Scientist: How can a small protein grip a surface that mixes oily side chains with charged ones, when every polar group it buries must give up its water? The target is a 3'-5' exoribonuclease from Massilia, or possibly one domain of it, and the binder is a 67-residue minibinder.

Target: MNLVFLDTEFTNFNNPELISIGLASSDSANFYAEVDYVASSCSEFVHKVVVPLLSCNSQISTEHLRDKILRWFDSIRGTSPIVICYDSDYDRILFLRLFDNNLPNFLILRSIGYRHINGVKRADFYLSNNLDEHHALNDAMALRYAFRGWTRTVR

Starting binder: MRDDDDFEDDDYTPEQRESVREALVERIREKRAGGLTDEEGYRSHISSFTGPGLKAFAESAFDEAMA

A model of the two together, with the target as the first chain:
């Protein structure tokens, strides 16, 4: 079973549009991309915190992003399905929108909650690696690091 | 006999946990002093914490940093 931890950064809470996406697989493969976004749509928090962490060197269209992500999934999964793990409904909604609400059959979206995430490990990830929060890949890797697993019933 | 996955995933001693919390307080203070953090945005992220342990840890550090 291939687990992939998902995080997104987006323009605002009222009418969210994707800015960046991070994907971190349980086998330590990483994916990161930034998309062309409308800067005037960004909240003040996004301007002050999220935008300064962007690379700004290689932003792409959502159609191109979709193709890149599909190729990346193929490179890690073999014949196995992928479980996309997310901790925010915004991540789920934006990921679904990227695929026009039509996910490939091999993708399964599953939310993770507080009982599945070790808060101390999550905080320690950023501190020990000298990484900033509010960067989509850093946040996805922090989730991967802090994930406890679903209970003993998860195989 | 013990069937508590929460503790099996946390190898930190109480002292190590407190050290992580103190480092987090300083990181939040640094971000705030640099103008990279605003209260509304931070509150939105904290609202995604649903677990008592995760919420208590994060709120403790946040409250201290904002004091």
């Amino acid at each position: 079973m291939n687990l992939v931890f998902l995080d997104t950064e987006f323009t605002n809470f009222n009418n969210p549009e994707l800015i960046s996406i991070g994907l971190a697989s349980s086998d330590s493969a990483n994916f990161y991309a930034e998309v062309d976004y409308v800067a005037s749509s960004c909240s003040e928090f996004v301007h002050k915190v999220v935008v300064p962490l962007l690379s700004c060197n290689s932003q792409i269209s959502t159609e191109h992003l979709r193709d890149k992500i599909l190729r990346w999934f193929d490179s890690i999964r073999g014949t196995s399905p992928i479980v996309i793990c997310y901790d925010s409904d915004y991540d789920r909604i934006l990921f679904l929108r990227l695929f026009d609400n039509n996910l490939p059959n091999f993708l399964i979206l599953r939310s993770i909650g507080y009982r599945h995430i070790n808060g101390v490990k999550r905080a320690d990830f950023y501190l020990s690696n000298n990484l900033d929060e509010h960067h989509a890949l850093n946040d996805a890797m922090a989730l991967r690091y802090a994930f406890r697993g679903w209970t003993r019933t998860v195989r | 006999m013990r069937d508590d996955d929460d503790f099996e995933d946390d190898d930190y001693t109480p002292e190590q946990r407190e050290s992580v919390r103190e480092a987090l307080v300083e990181r939040i203070r640094e971000k705030r002093a640099g103008g990279l953090t605003d209260e509304e945005g931070y509150r939105s992220h904290i609202s995604s914490f649903t677990g008592p342990g995760l919420k208590a840890f994060a709120e403790s550090a946040f409250d201290e940093a904002m004091a």

Colleague: It has to cover the oily parts while finding partners for the polar ones. Every structure and binding effect we discuss is computed, not measured. The starting binder, our first parent sequence, has no reliably predicted position on the target.

Scientist: What does Asp9→Leu do, in a binder loop?

Colleague: With the parent unplaced, Asp9 has no known partner. The mutant scores below the parent and is dropped. It doesn't settle on the target either, so contacts offer no explanation.

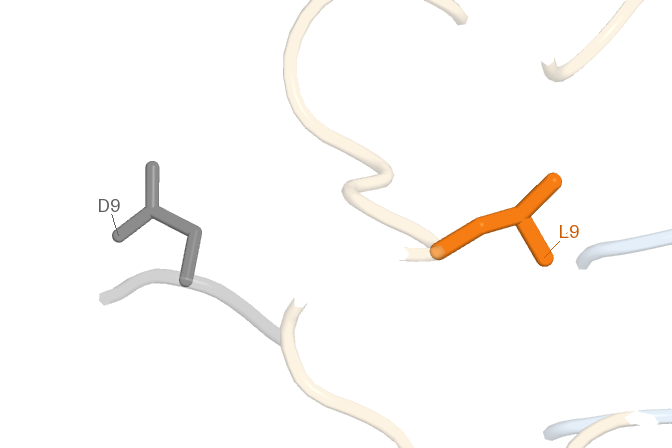
Asp9→Leu, with no target residue near enough to draw; close-ups show the old side chain in gray, the new in orange and target residues in blue. The close-ups each come from a single predicted structure, whose polar contacts are dashed; a bond that most other predictions lack is treated as absent in the text.

Scientist: And Asp6→Glu, in the same loop?

Colleague: Asp6 likewise has no assignable contacts. The prediction is essentially unchanged, so Asp6 stays. Lengthening the acid leaves the binding position uncertain.

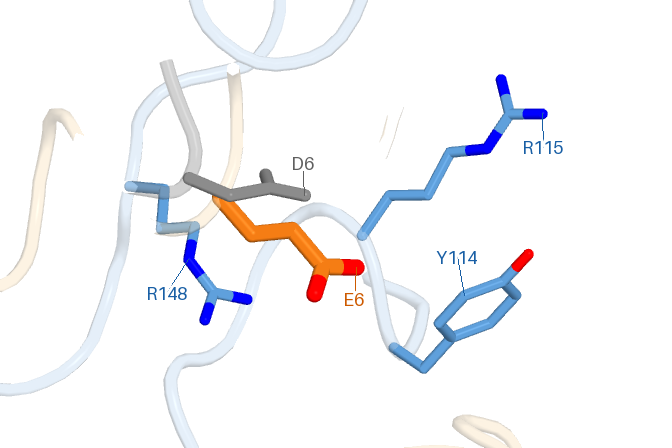
Asp6→Glu, with target Tyr114, Arg115 and Arg148.

Scientist: What about reversing a charge with Asp9→Arg?

Colleague: Starting from the same unplaced Asp9, this is a predicted loss. Again no dependable complex emerges to tell us why, and the parent stands.

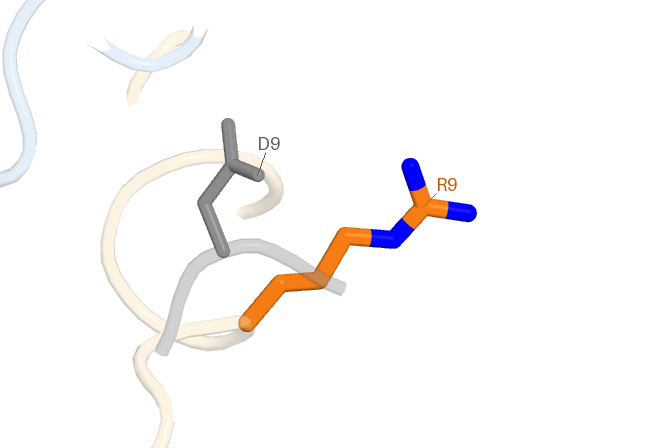
Asp9→Arg, with no target residue close enough to show.

Scientist: How does Leu54→Gln fare, in the binder's third helix?

Colleague: Leu54 has no defined partner. The mutant scores above the parent and becomes the parent sequence. The binder now takes a definite position, with Gln54 lying against target Gly119 and hydrogen-bonding to the backbone of Ile117. An amide can pair with exposed backbone as leucine cannot, which probably helps anchor the helix.

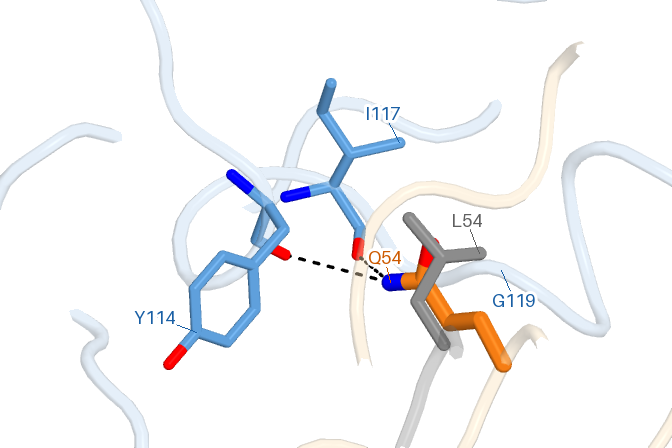
Leu54→Gln, with target Tyr114, Ile117 and Gly119.

Scientist: What happens with Glu40→Asp, in the second helix?

Colleague: Glu40 forms a salt bridge with target Lys48. The mutant is predicted to bind more weakly, so Glu40 stays. Asp40 finds no lasting partner, and the binder shifts. The charge is the same, but one methylene less seems to leave it short of the lysine.

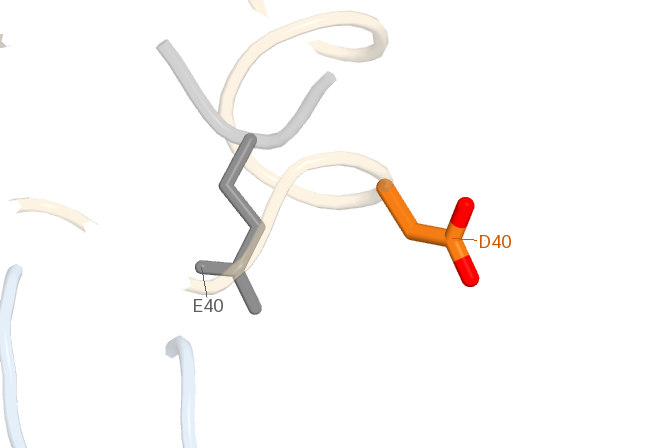
Glu40→Asp, with no target residue within drawing range.

Scientist: And Gln54→Met?

Colleague: Gln54 holds that hydrogen bond to the target's Ile117 backbone. Methionine brings a predicted loss and isn't kept. It rests on Gly119 and Val120, but the bond is gone and the binder moves. Binder Arg27 and Phe49 find new partners, while Glu40 loses Lys48 and Phe57 leaves Val120. As with leucine, a greasy side chain apparently can't replace the amide.

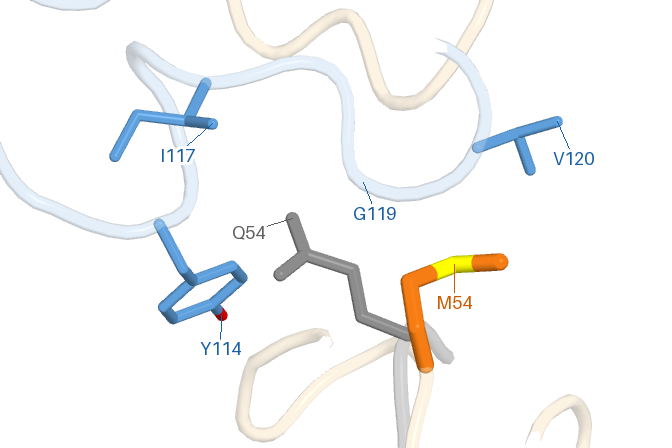
Gln54→Met, with target Tyr114, Ile117, Gly119 and Val120.

Scientist: What about Asp9→Glu?

Colleague: In this parent, Asp9 just grazes target Asn118 and Val120. The mutant scores below it, so Asp9 remains. The backbone of Glu9 does gain a hydrogen bond to target Arg148, which leaves the decline unexplained.

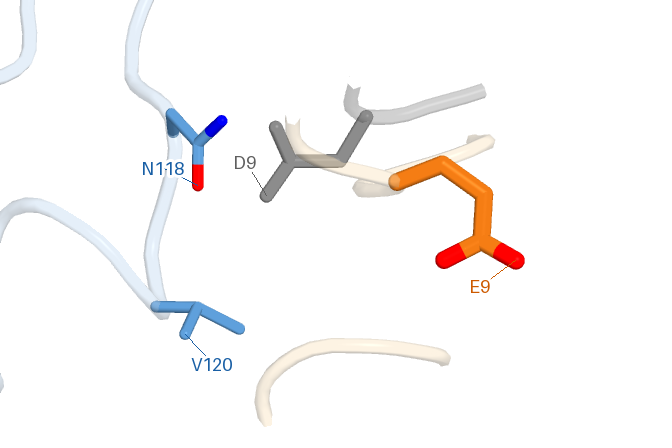
Asp9→Glu, with target Asn118 and Val120.

Scientist: Suppose we combine Asp4→Gly + Asp9→Ser + Arg27→Tyr + Lys31→Pro.

Colleague: Asp4 has no regular partner, and Asp9 only light contact. In the first helix, Arg27 lies on target Leu127 and hydrogen-bonds to the Leu131 backbone, while Lys31 pairs with Asp132. The result is a large predicted loss, and the set is discarded. The binder no longer has a trustworthy placement. Removing those polar links could contribute, as could proline disturbing the helix, but no single change can be blamed.

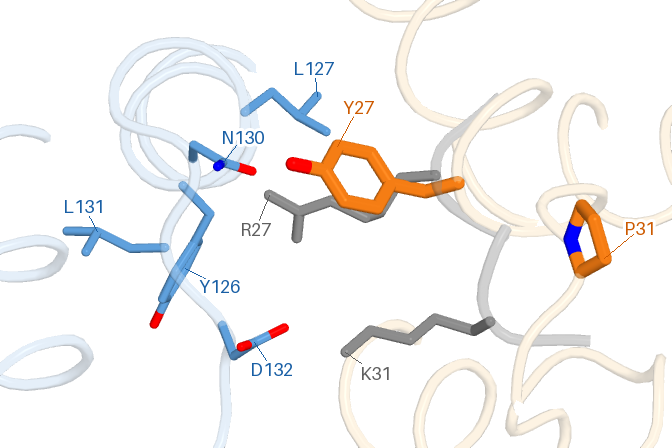
Arg27→Tyr + Lys31→Pro, with target Tyr126, Leu127, Asn130, Leu131 and Asp132.

Scientist: What does Val20→Thr do, also in the first helix?

Colleague: Val20 sits against target Val120 and Asp124. Predicted binding is weaker, and valine stays. Thr20 touches the same residues with a similar shape, so the likely cost is putting a hydroxyl where a methyl suited the oily contact.

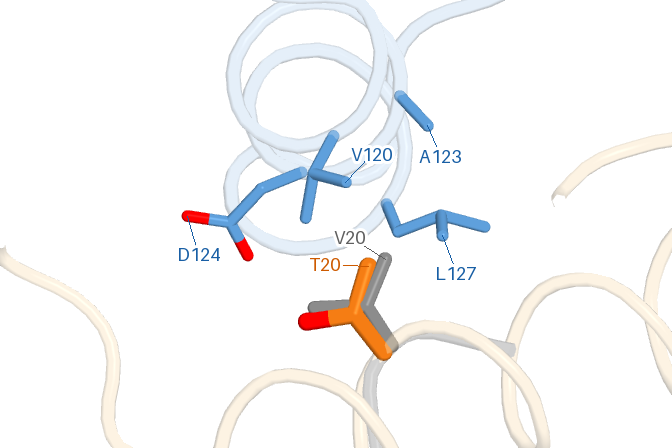
Val20→Thr, with target Val120, Ala123, Asp124 and Leu127.

Scientist: And removing a side chain with Asp9→Gly?

Colleague: Asp9 still only brushes target Asn118 and Val120. This mutant scores below the parent and is set aside. Gly9 skims Asn118 and Arg148, binder Phe7 reaches Val120, and the Glu40 bridge to Lys48 disappears. Since leucine, arginine and glutamate also fall short, aspartate may help shape the loop, though its contacts don't establish that.

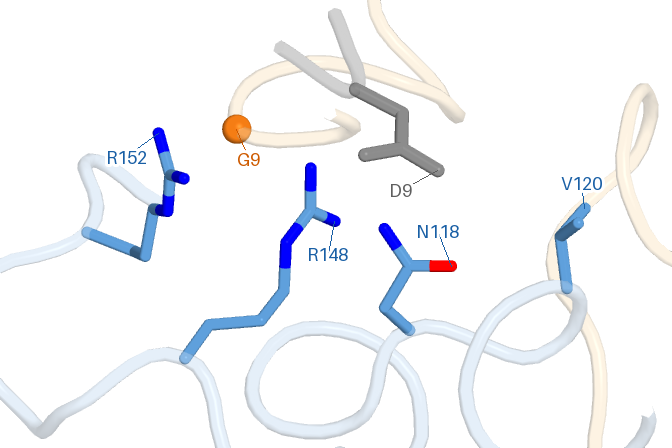
Asp9→Gly, with target Asn118, Val120, Arg148 and Arg152.

Scientist: What comes of Asp4→Leu + Val20→Phe + Glu40→Asp + Gln54→Asn?

Colleague: Asp4 is unengaged, but Val20 meets target Val120 and Asp124, Glu40 pairs with Lys48, and Gln54 bonds to Ile117. The mutant is predicted to bind far more weakly, so none of this carries forward. Its position becomes uncertain. Asp40 is already unfavorable alone; phenylalanine may crowd the interface and asparagine may lack reach, but their effects can't be separated.

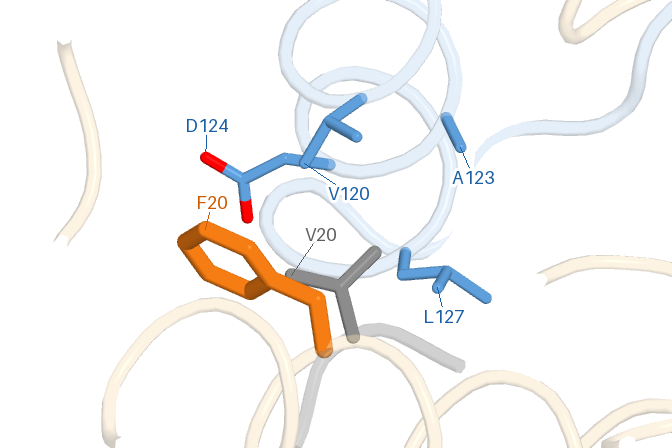
Val20→Phe, with target Val120, Ala123, Asp124 and Leu127.

Scientist: How about Arg43→Glu, in the second helix?

Colleague: Arg43 leans on target Phe45. The change gives a large predicted gain, making this the parent sequence. Glu43 leans on the same ring, and the new bonds appear elsewhere: binder Ser44 hydrogen-bonds to His134 through both backbone and side chain, and the Gly35 backbone bonds to Lys48. Binder Phe49 does lose Ala123. Perhaps removing a positive charge near a target helix bearing Lys48 lets this region seat better.

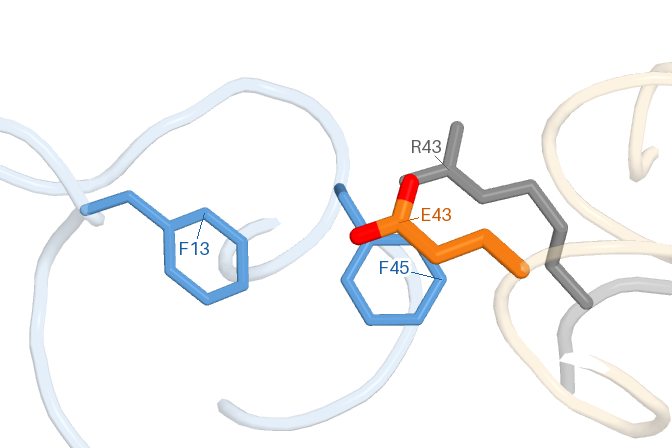
Arg43→Glu, with target Phe13 and Phe45.

Scientist: And nearby, His45→Tyr?

Colleague: Binder His45 hydrogen-bonds to target Glu133. Tyrosine scores below it, so histidine is retained. Tyr45 touches Glu133 without that bond. Binder Glu40 and Ser44 also come off target Phe45, and Ser44 loses its side-chain bond to His134. The larger ring probably unsettles this stretch of helix.

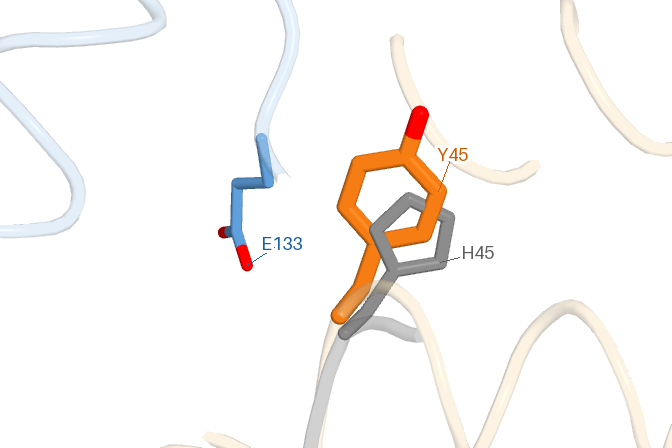
His45→Tyr, with target Glu133.

Scientist: What does Arg27→Asp do?

Colleague: Arg27 covers target Leu127 and reaches the Leu131 backbone. It's a predicted loss, leaving the parent as it is. Asp27 keeps the Leu127 contact but not the hydrogen bond, plausibly because a short acid can't donate to a backbone carbonyl. Binder Ser48 and Pro52 gain contacts, while Gly35, His45 and Gln54 lose hydrogen bonds to Lys48, Glu133 and Gly119, respectively.

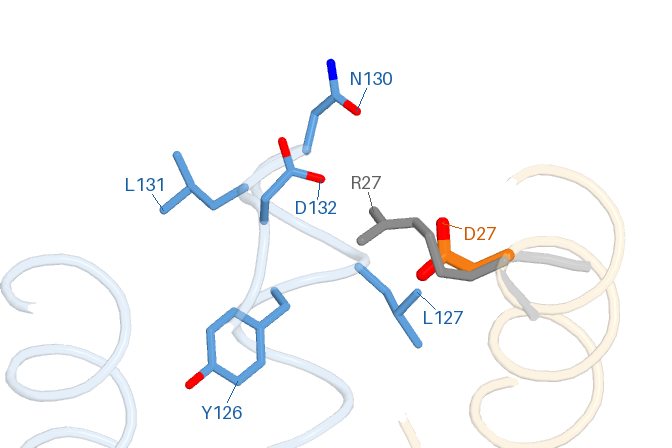
Arg27→Asp, with target Tyr126, Leu127, Asn130, Leu131 and Asp132.

Scientist: What about Phe7→Leu + Asp11→Glu + Glu43→Gln + Ser44→Ala?

Colleague: Phe7 and Asp11, in the loop, have no persistent contacts. Glu43 and Ser44 rest on target Phe45, and Ser44 also bonds to His134. This mutant is predicted to bind more tightly and takes over as the parent sequence.

Glu11 now forms a salt bridge with target Lys121, Leu7 grazes Val120, and binder Pro52 meets Tyr114. Gln43 and Ala44 stay on Phe45, with Ala44 keeping the backbone bond to His134. The longer acid is a plausible contributor, though the gain belongs to the whole set. Evidently it requires neither a charge at 43 nor a hydroxyl at 44.

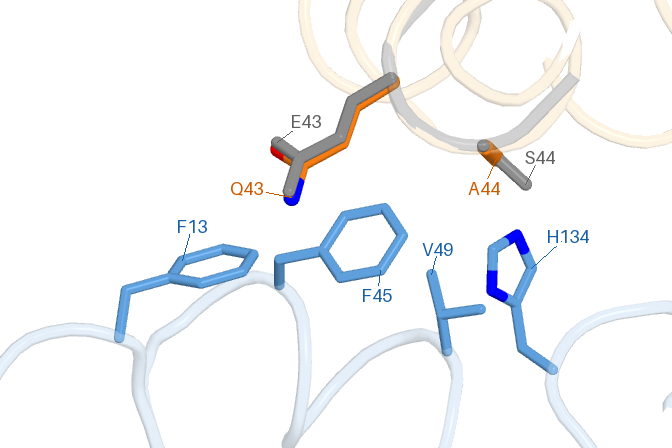
Glu43→Gln + Ser44→Ala, with target Phe13, Phe45, Val49 and His134.

Scientist: What happens with Glu11→Arg?

Colleague: Glu11 lies along target Lys121 and pairs with its charge. The mutant scores far below the parent, so glutamate stays. Arg11 holds no lasting contact. Trading attraction for likely repulsion would explain that, and supports the value of an acid here.

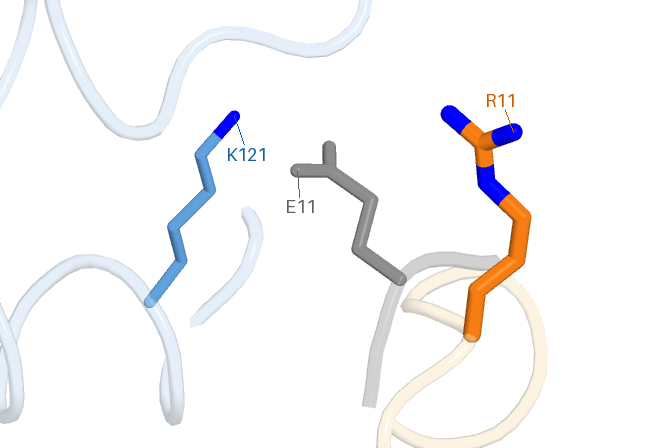
Glu11→Arg, with target Lys121.

Scientist: And Asp5→Ala?

Colleague: Asp5 has no consistent partner on the target. The mutant scores about level with the parent and isn't adopted. Ala5 only skims target Val154 and Arg155, suggesting that this position is peripheral.

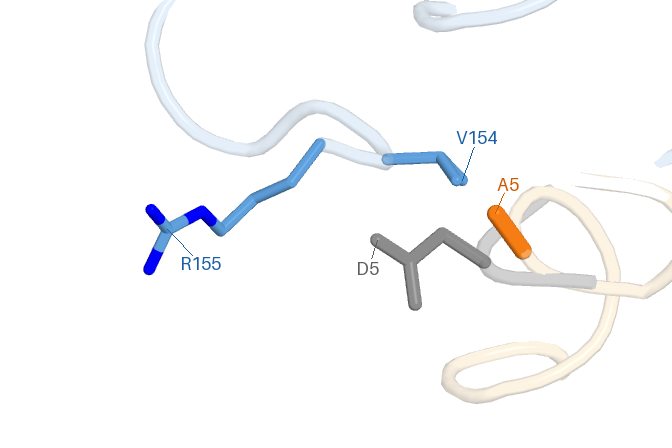
Asp5→Ala, with target Val154 and Arg155.

Scientist: Which design comes out best overall?

Colleague: The one carrying Phe7→Leu + Asp11→Glu + Arg43→Gln + Ser44→Ala + Leu54→Gln relative to the start. It scores far above the starting binder, and its interface is predicted with confidence.

Final binder: MRDDDDLEDDEYTPEQRESVREALVERIREKRAGGLTDEEGYQAHISSFTGPGQKAFAESAFDEAMA

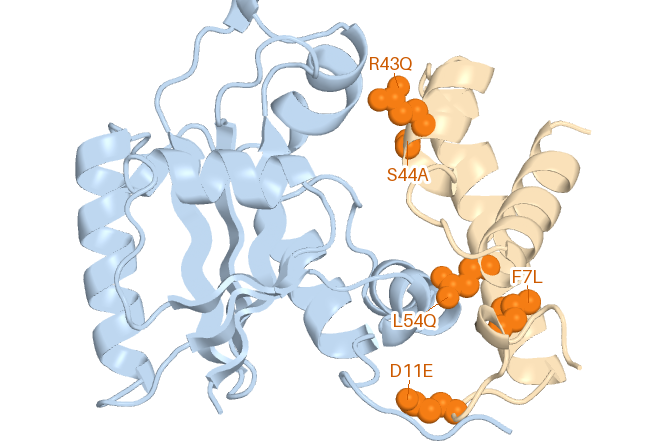
The final complex, with the target in pale blue, the binder in pale orange and side chains that differ from the start as orange spheres.

Scientist: So what does this target want from a binder?

Colleague: The predictions favor oily contacts flanked by polar groups with enough reach. Binder Tyr12, Arg17, Val20 and Phe57 gather around target Val120, with Tyr12 also hydrogen-bonding to Asp124. Ala23 and Arg27 cover Leu127, while Gln43 and Ala44 cover Phe45. Of these, Tyr12, Arg17, Ala23 and Phe57 are never varied, so their role rests on the modelled structure alone.

For the polar links, the predictions favor glutamates at binder positions 11 and 40, facing Lys121 and Lys48, and glutamine at 54 for the backbone of Tyr114 and Ile117. They also favor Arg27 for the Leu131 backbone and His45 for Glu133. Lys31 pairs with Asp132, though it is never changed alone. Position 20 suits a compact nonpolar side chain, and aspartate remains preferred at 9 for unclear reasons.

What they disfavor is arginine at 11 or 43, aspartate at 27 or 40, threonine at 20, tyrosine at 45, and a greasy side chain at 54, where the target's backbone offers hydrogen bonds.